# Fitting a nanobody to a Rhodococcus PH domain-containing protein

How do you grip a surface that is greasy in one spot and charged in the next? This site on a PH domain-containing protein from Rhodococcus wratislaviensis mixes leucines, prolines and aromatic rings with aspartates, a lysine and an arginine. A binder has to cover the nonpolar parts without burying polar groups that have no partner.

Target sequence: MLTCNSSDDHKDWVDLVLNTTGIREIYGAQRPSLSGADLHEIRLDRHATSALIRCDLADYPANPPRKYSQRGCNTVQIVLALSEISSLSITGWASTMSVDLAIEPGPDGFTLTCRAVPQLDITARWITLTKISAHRNALRGTG

Starting nanobody: EVQLVESGGGVVQPGGSLRLSCVASRIIPLGPFMAWYRQTPGNQRDWLATISIGGVAWYADSVKGRFTVSRDNAKNTVYLQMNSLRPEDTALYYCRDFQNNYWGQGTLVTVSS

The predicted pose of the binder on its target:
């Protein structure tokens, strides 16, 4: 008898950041991933030792808000604010960056990582979801 | 001024259990992410567990399966249930509010026969 053990305690990134009511309402039980994200911008600000990360999510909600459907949207974009950064490493840069972002809790807060281009390792005391928007990405077209 | 107060430490035999509490001031409630640490003399503080406002928890490998963090937001309190205690768990235990960066004064746990 083969038994599948589902005891892995899988924590999605939405459990690790502040201000997630909106994204949870948009995606419901779907829980969007930061894998395959299209990274548009990293903005660094020494005030409050902060960074903003703007990216398009690979996953689109199965039951999108009516306003997104009425506008013909197929892509959700988010902005994450990393606050009180204690370490920061960014290596590599390109005009198009498809990335697998991960957030992990640890002793000094939360670490955002990416292992491709760019290679990212940023530790912040907390991370906030500051913006959710939607648009149409023509490359994801209707087929 | 004191923002977080730990309690529930004491002396316990190996294999025993203790429940620690961390109460936040009425003025500044528990933050969205609360954590427990411990420290022995001459060493850096070791992170043990973090818990979100929604009750989702993460643990260091050294305590996973033995320690459980929980929170009661209505009582402004975080708990650390420690089971199967070992002599190496002897330490001063601290809670921390990540967002406000407040630490408690600590509560001493001694595991000895």
């Amino acid at each position: 008898m083969l038994t599948c053990n589902s005891s892995d305690d899988h924590k999605d990134w939405v459990d690790l950041v502040l201000n997630t009511t909106g994204i949870r309402e948009i995606y419901g039980a779907q829980r969007p991933s930061l894998s395959g994200a299209d990274l548009h911008e990293i903005r660094l600000d020494r005030h409050a030792t902060s960074a903003l990360i703007r990216c398009d999510l690979a996953d689109y909600p199965a039951n999108p808000p009516r306003k997104y459907s009425q506008r013909g949207c197929n892509t959700v974009q988010i902005v994450l604010a990393l606050s009180e950064i204690s370490s920061l490493s960014i290596t590599g840069w390109a005009s198009t960056m498809s990335v697998d972002l991960a957030i992990e809790p640890g002793p000094d807060g939360f670490t955002l990582t990416c292992r491709a281009v760019p290679q990212l390792d940023i530790t912040a005391r907390w991370i906030t979801l500051t913006k959710i928007s939607a648009h149409r990405n023509a490359l994801r077209g209707t087929g | 001024e004191v923002q977080l107060v730990e309690s529930g430490g004491g002396v316990v035999q190996p294999g025993g259990s203790l429940r620690l509490s961390c109460v936040a001031s009425r003025i500044i409630p528990l933050g969205p992410f609360m954590a427990w640490y411990r420290q022995t003399p001459g060493n850096q503080r070791d992170w043990l567990a973090t818990i979100s406002i929604g009750g989702v928890a993460w643990y260091a490998d050294s305590v996973k399966g033995r320690f459980t963090v929980s929170r009661d937001n209505a009582k402004n309190t975080v708990y650390l249930q420690m089971n199967s205690l070992r002599p190496e768990d002897t330490a001063l235990y601290y809670c921390r509010d990540f967002q406000n960066n407040y630490w408690g004064q600590g509560t001493l746990v001694t595991v000895s026969s």

Every structure and binding outcome here is computed, and none is measured. Numbering is sequential along each chain, with no antibody scheme applied. Each variant makes one swap in the running best, initially the starting nanobody, and is compared with it.

## p.Phe33Tyr

Q: Tighter or looser binding after p.Phe33Tyr, in CDR1?

A: Looser, by prediction. The binder's Phe33 rests against the target's Leu16, Val17, Leu18 and Phe110, whereas the tyrosine variant cannot be placed with confidence. The added hydroxyl may be hard to accommodate there, and Phe33 stays.

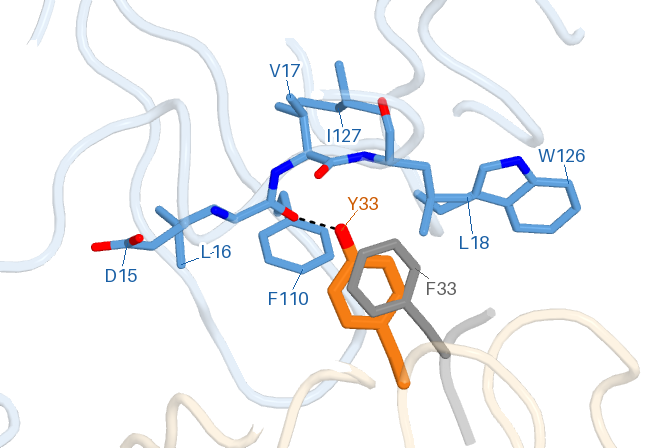
The p.Phe33Tyr swap near target Leu16, Val17, Leu18 and Phe110, with the old side chain gray, the new one orange and target residues blue. Here and below, any dashes link polar atoms that lie close in one sampled model; the text goes by what most predictions agree on, which may be fewer bonds.

## p.Trp58Phe

Q: What would you expect p.Trp58Phe, in CDR2, to do to binding strength, if anything?

A: Probably nothing, as the prediction is about level. The binder's Trp58 lies against the target's Lys11, Asp15, Leu16 and Pro105. Phenylalanine keeps only Leu16 and Pro105, suggesting that this nonpolar pair matters most to the ring. With no gain, the running best keeps Trp58.

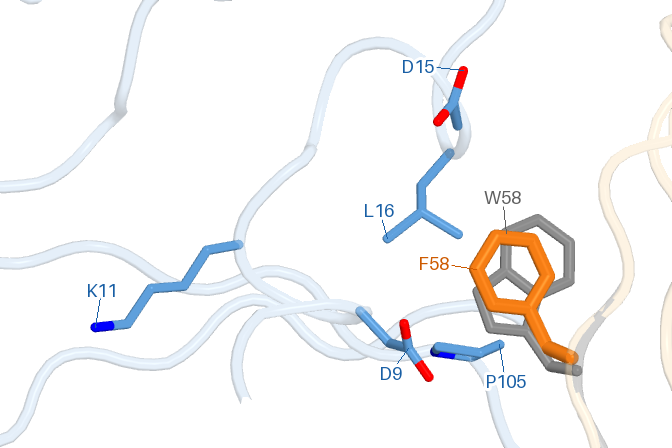
The p.Trp58Phe swap with target Lys11, Asp15, Leu16 and Pro105.

## p.Trp58Val

Q: Does p.Trp58Val leave the target bound more firmly than the running best does?

A: No, much less firmly in the model. No reliable pose replaces the tryptophan's contacts. Valine is hydrophobic, but probably too short to cover the target's Leu16 and Pro105 as a ring can.

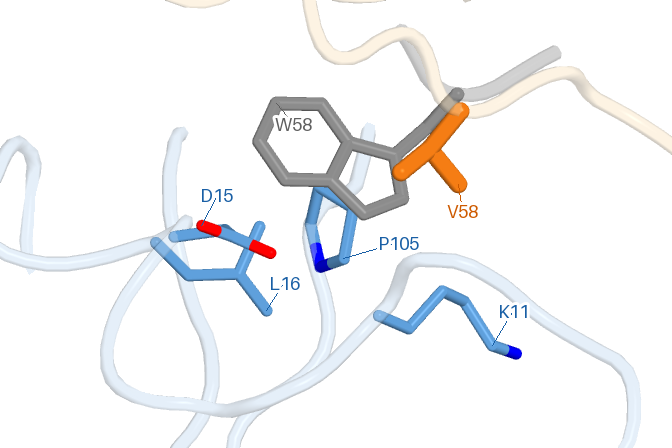
The p.Trp58Val swap beside target Lys11, Asp15, Leu16 and Pro105.

## p.Gln99Glu

Q: Is p.Gln99Glu, in CDR3, positive, negative or null for affinity?

A: Strongly negative, as predicted. The binder's Gln99 leans on the target's Trp126, and with glutamate the docking becomes uncertain. The two side chains are nearly the same shape, which points to charge: a carboxylate is costly to pull out of water and press against an aromatic ring.

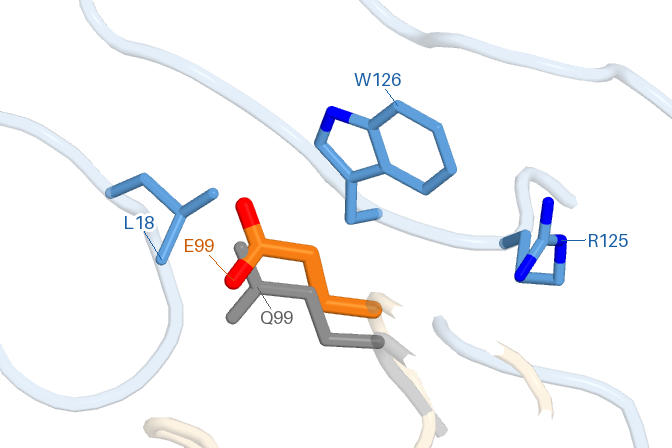
The p.Gln99Glu swap with target Leu18, Arg125 and Trp126.

## p.Gln99Asp

Q: In short, what does p.Gln99Asp mean for binding?

A: Greatly reduced predicted binding. Again, no dependable arrangement emerges. Aspartate brings the same charge with less reach toward the target's Trp126, and the neighbouring Arg125 does not appear to rescue either acid.

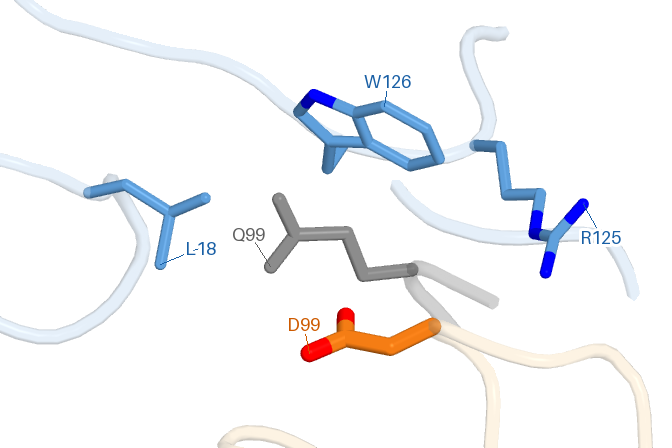
The p.Gln99Asp swap near target Leu18, Arg125 and Trp126.

## p.Trp58Leu

Q: Does binding get worse or better with p.Trp58Leu?

A: Much worse, the prediction says. Leucine is longer than valine, yet it too leaves the complex without a convincing pose. The target's Leu16 and Pro105 seem to need a broad, flat face, which a branched chain cannot offer.

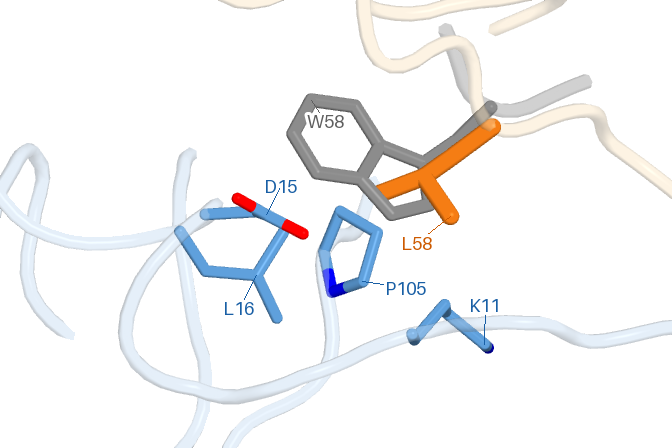
The p.Trp58Leu swap with target Lys11, Asp15, Leu16 and Pro105.

## p.Gln99Asn

Q: Tighter or looser binding after p.Gln99Asn?

A: Looser in the model, though less drastically than with the acids. Asparagine keeps the neutral amide but is a carbon shorter, so it may fall short of the target's Trp126. That is a guess, since its pose is unreliable. The starting nanobody remains the running best.

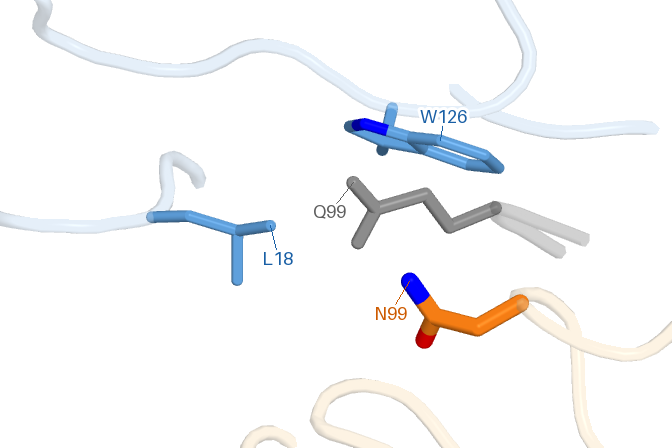
The p.Gln99Asn swap beside target Leu18 and Trp126.

## p.Phe33Asn

Q: What would you expect p.Phe33Asn to do to binding strength?

A: Probably strengthen it, going by the prediction. The binder's Asn33 gives up the phenylalanine's packing on the target's Leu16, Val17 and Leu18. It still touches Phe110, and it forms a hydrogen bond to the Leu16 backbone. Even among nonpolar side chains, the main chain offers polar partners to a small amide.

Other binder residues gain contacts too. Thr50 meets the target's Phe110, Ser52 hydrogen-bonds to the Asp15 backbone, and Phe98 packs against Arg125. Removing the bulky ring may let the surfaces settle together. This variant becomes the running best.

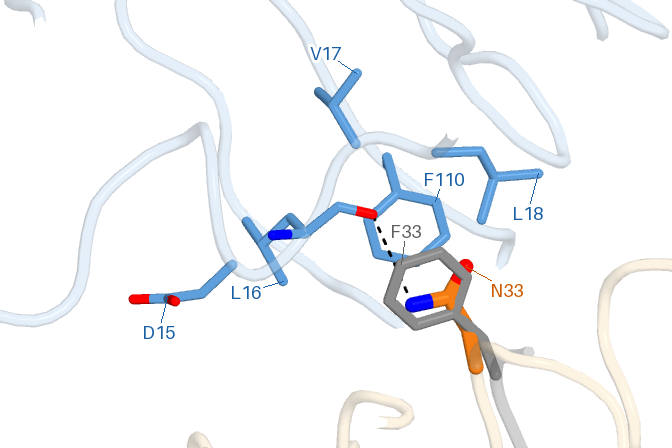
The p.Phe33Asn swap with target Asp15, Leu16, Val17, Leu18 and Phe110.

## p.Ala57Tyr

Q: Does p.Ala57Tyr, in CDR2, hold the target more firmly than the running best does?

A: No, far less firmly by prediction. The binder's Ala57 uses its backbone to hydrogen-bond to the target's Lys11. Tyrosine loses that bond and lies against Asp8 instead. The binder also loses Thr50's contact with Phe110 and Phe98's backbone bond to Arg125, so the larger residue may shift the whole fit.

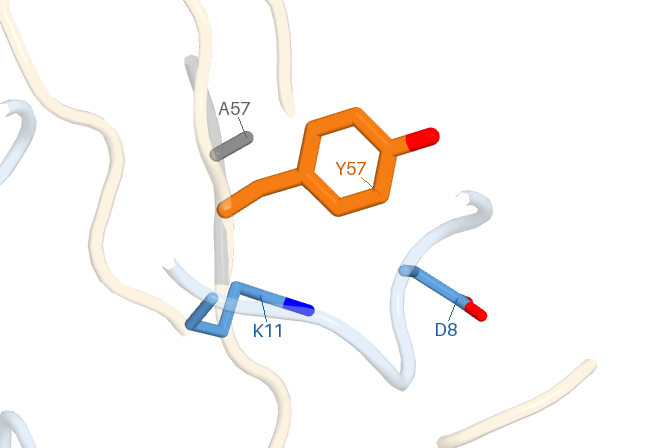
The p.Ala57Tyr swap near target Asp8 and Lys11.

## p.Asn33Val

Q: Is p.Asn33Val positive, negative or null for affinity?

A: Heavily negative, in the model. Valine is close to asparagine in size, but its side chain cannot hydrogen-bond to the target's Leu16 backbone, and no trustworthy pose results. Smallness alone therefore seems not to explain the benefit of Asn33.

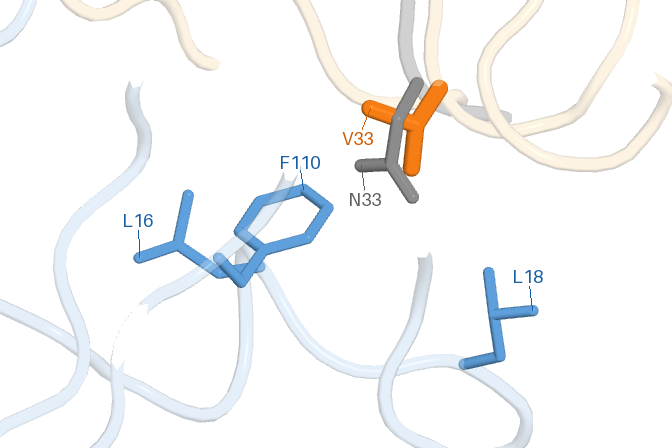
The p.Asn33Val swap with target Leu16, Leu18 and Phe110.

## p.Ser52Thr

Q: In short, what does p.Ser52Thr, in CDR2, mean for binding?

A: Sharply reduced predicted binding. The binder's Ser52 hydrogen-bonds to the target's Asp15 backbone, whereas threonine only grazes Asp15 and Leu16. The binder's Thr50 also lets go of Phe110, and Trp58 of Asp15. The hydroxyl is still there, so the extra methyl probably crowds a close fit.

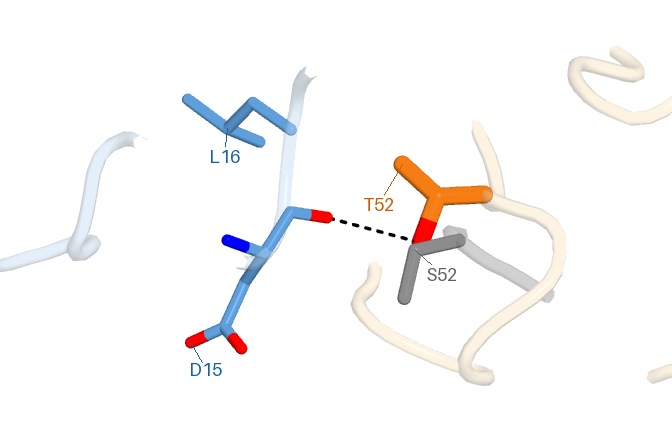
The p.Ser52Thr swap beside target Asp15 and Leu16.

## p.Gln99Tyr

Q: Does binding get worse or better with p.Gln99Tyr?

A: Better, according to the prediction. In the running best, the binder's Gln99 touches the target's Leu18 as well as Trp126, and tyrosine keeps the same partners. The contacts alone do not explain the gain, but an uncharged ring plausibly covers these nonpolar side chains more fully. Tyr99 joins Asn33 in the new running best.

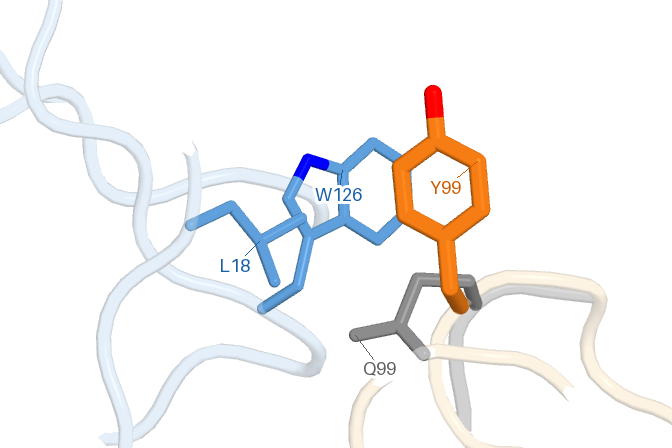
The p.Gln99Tyr swap with target Leu18 and Trp126.

## p.Ala57Pro

Q: Tighter or looser binding after p.Ala57Pro?

A: Much looser, as modelled. The backbone hydrogen bond to the target's Lys11 dwindles to a glancing touch. Proline has no backbone NH and restricts the chain's shape, either of which could spoil a contact made through the main chain.

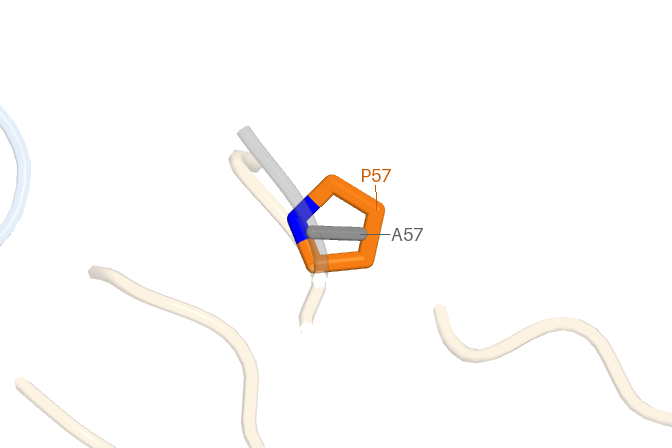
The p.Ala57Pro swap, with no target residue close enough to be drawn.

## p.Pro32Gly

Q: What would you expect p.Pro32Gly, in CDR1, to do to binding strength?

A: Weaken it greatly, going by the prediction. The binder's Pro32 sits against the target's Leu18, and the glycine variant finds no convincing placement. Glycine removes the nonpolar ring and frees the backbone, so lost packing and a floppier loop could both contribute.

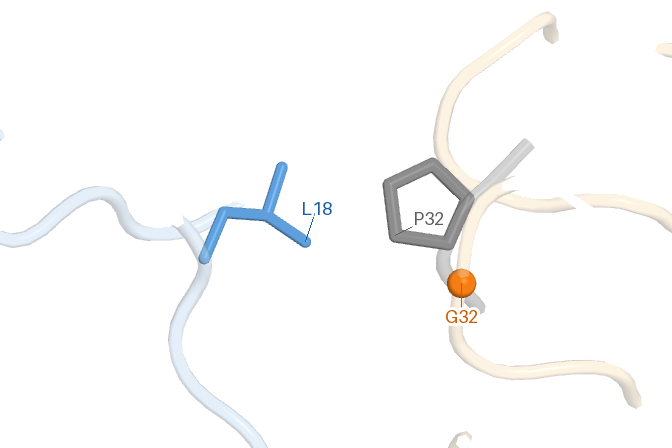
The p.Pro32Gly swap beside target Leu18.

## p.Trp58Tyr

Q: Does p.Trp58Tyr leave the target bound more firmly than the running best does?

A: No, far less firmly in the model. The pose becomes too uncertain to show what replaces the tryptophan's contacts with the target's Lys11, Asp15, Leu16 and Pro105. A ring alone is apparently not enough, and the hydroxyl may lack room or a partner. The tolerated phenylalanine was tried in the starting nanobody, though, so that comparison is imperfect.

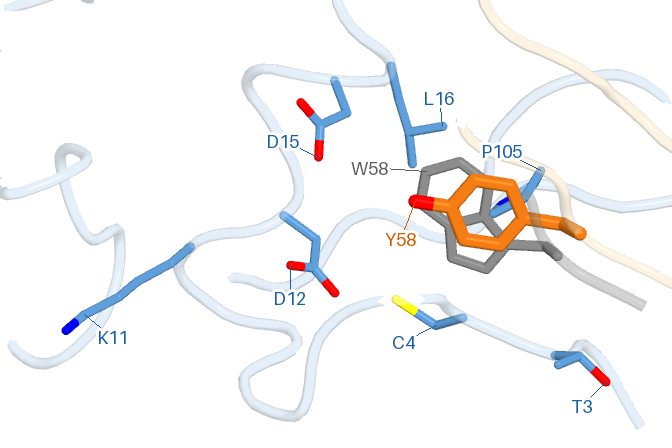
The p.Trp58Tyr swap with target Lys11, Asp12, Asp15, Leu16 and Pro105.

## p.Ala57Asp

Q: Is p.Ala57Asp positive, negative or null for affinity?

A: Strongly negative, by prediction. An acid might look like a natural partner for the target's Lys11, but the backbone bond disappears and Asp57 makes no lasting contact. Nearby target aspartates could repel it. Since tyrosine and proline lose the same bond, the common problem may be a displaced backbone.

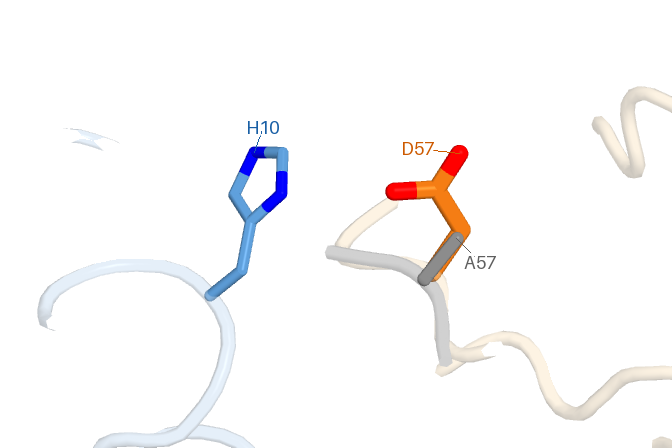
The p.Ala57Asp swap near target His10.

## p.Phe98Arg

Q: In short, what does p.Phe98Arg, in CDR3, mean for binding?

A: Greatly reduced predicted binding. The binder's Phe98 nestles against the target's Gly109, Phe110 and Arg125, and its backbone hydrogen-bonds to Arg125. Arginine yields no credible pose, perhaps because it replaces a well-packed ring with a positive charge beside another one. Phe98 stays.

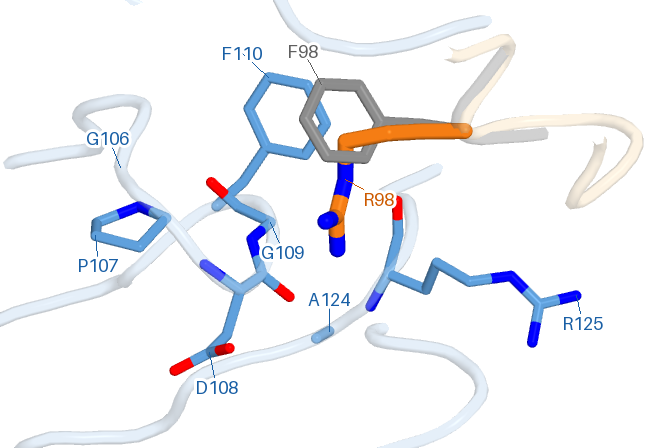
The p.Phe98Arg variant laid onto the earlier design's pose, with target Gly109, Phe110 and Arg125.

## What this target wants from a binder

The best design overall carries p.Phe33Asn and p.Gln99Tyr. It is predicted to bind far better than the starting nanobody, with moderate confidence in the modelled interface.

Final nanobody: EVQLVESGGGVVQPGGSLRLSCVASRIIPLGPNMAWYRQTPGNQRDWLATISIGGVAWYADSVKGRFTVSRDNAKNTVYLQMNSLRPEDTALYYCRDFYNNYWGQGTLVTVSS

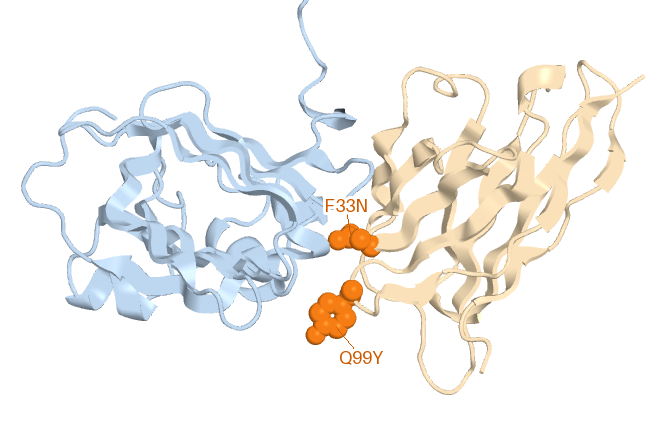
The whole final complex, with the target pale blue, the binder pale orange and the side chains that differ from the start as orange spheres.

The predictions favor rings over the target's nonpolar patches. On the binder, that means Pro32 against Leu18, Trp58 over Leu16 and Pro105, Phe98 against Gly109, Phe110 and Arg125, and Tyr99 across Leu18 and Trp126. Phenylalanine is a plausible alternative at position 58. The binder's framework residues Tyr37 and Trp47 also meet the target's Pro107 loop, though no swap tests them.

At the polar contacts, the predictions favor compact residues. The binder's Asn33 offers an amide to the target's Leu16 backbone, and Ala57 preserves a main-chain bond to Lys11. Serine is preferred to threonine at position 52, although its bond to Asp15 is not seen in the final model.

The predictions argue against acids or a shortened amide at binder position 99, arginine at 98 and glycine at 32. They also disfavor valine or tyrosine at 33, valine, leucine or tyrosine at 58, and bulk, proline or an acid at 57. Even one added hydroxyl or methyl can be costly, so the favored binder matches shape as closely as chemistry.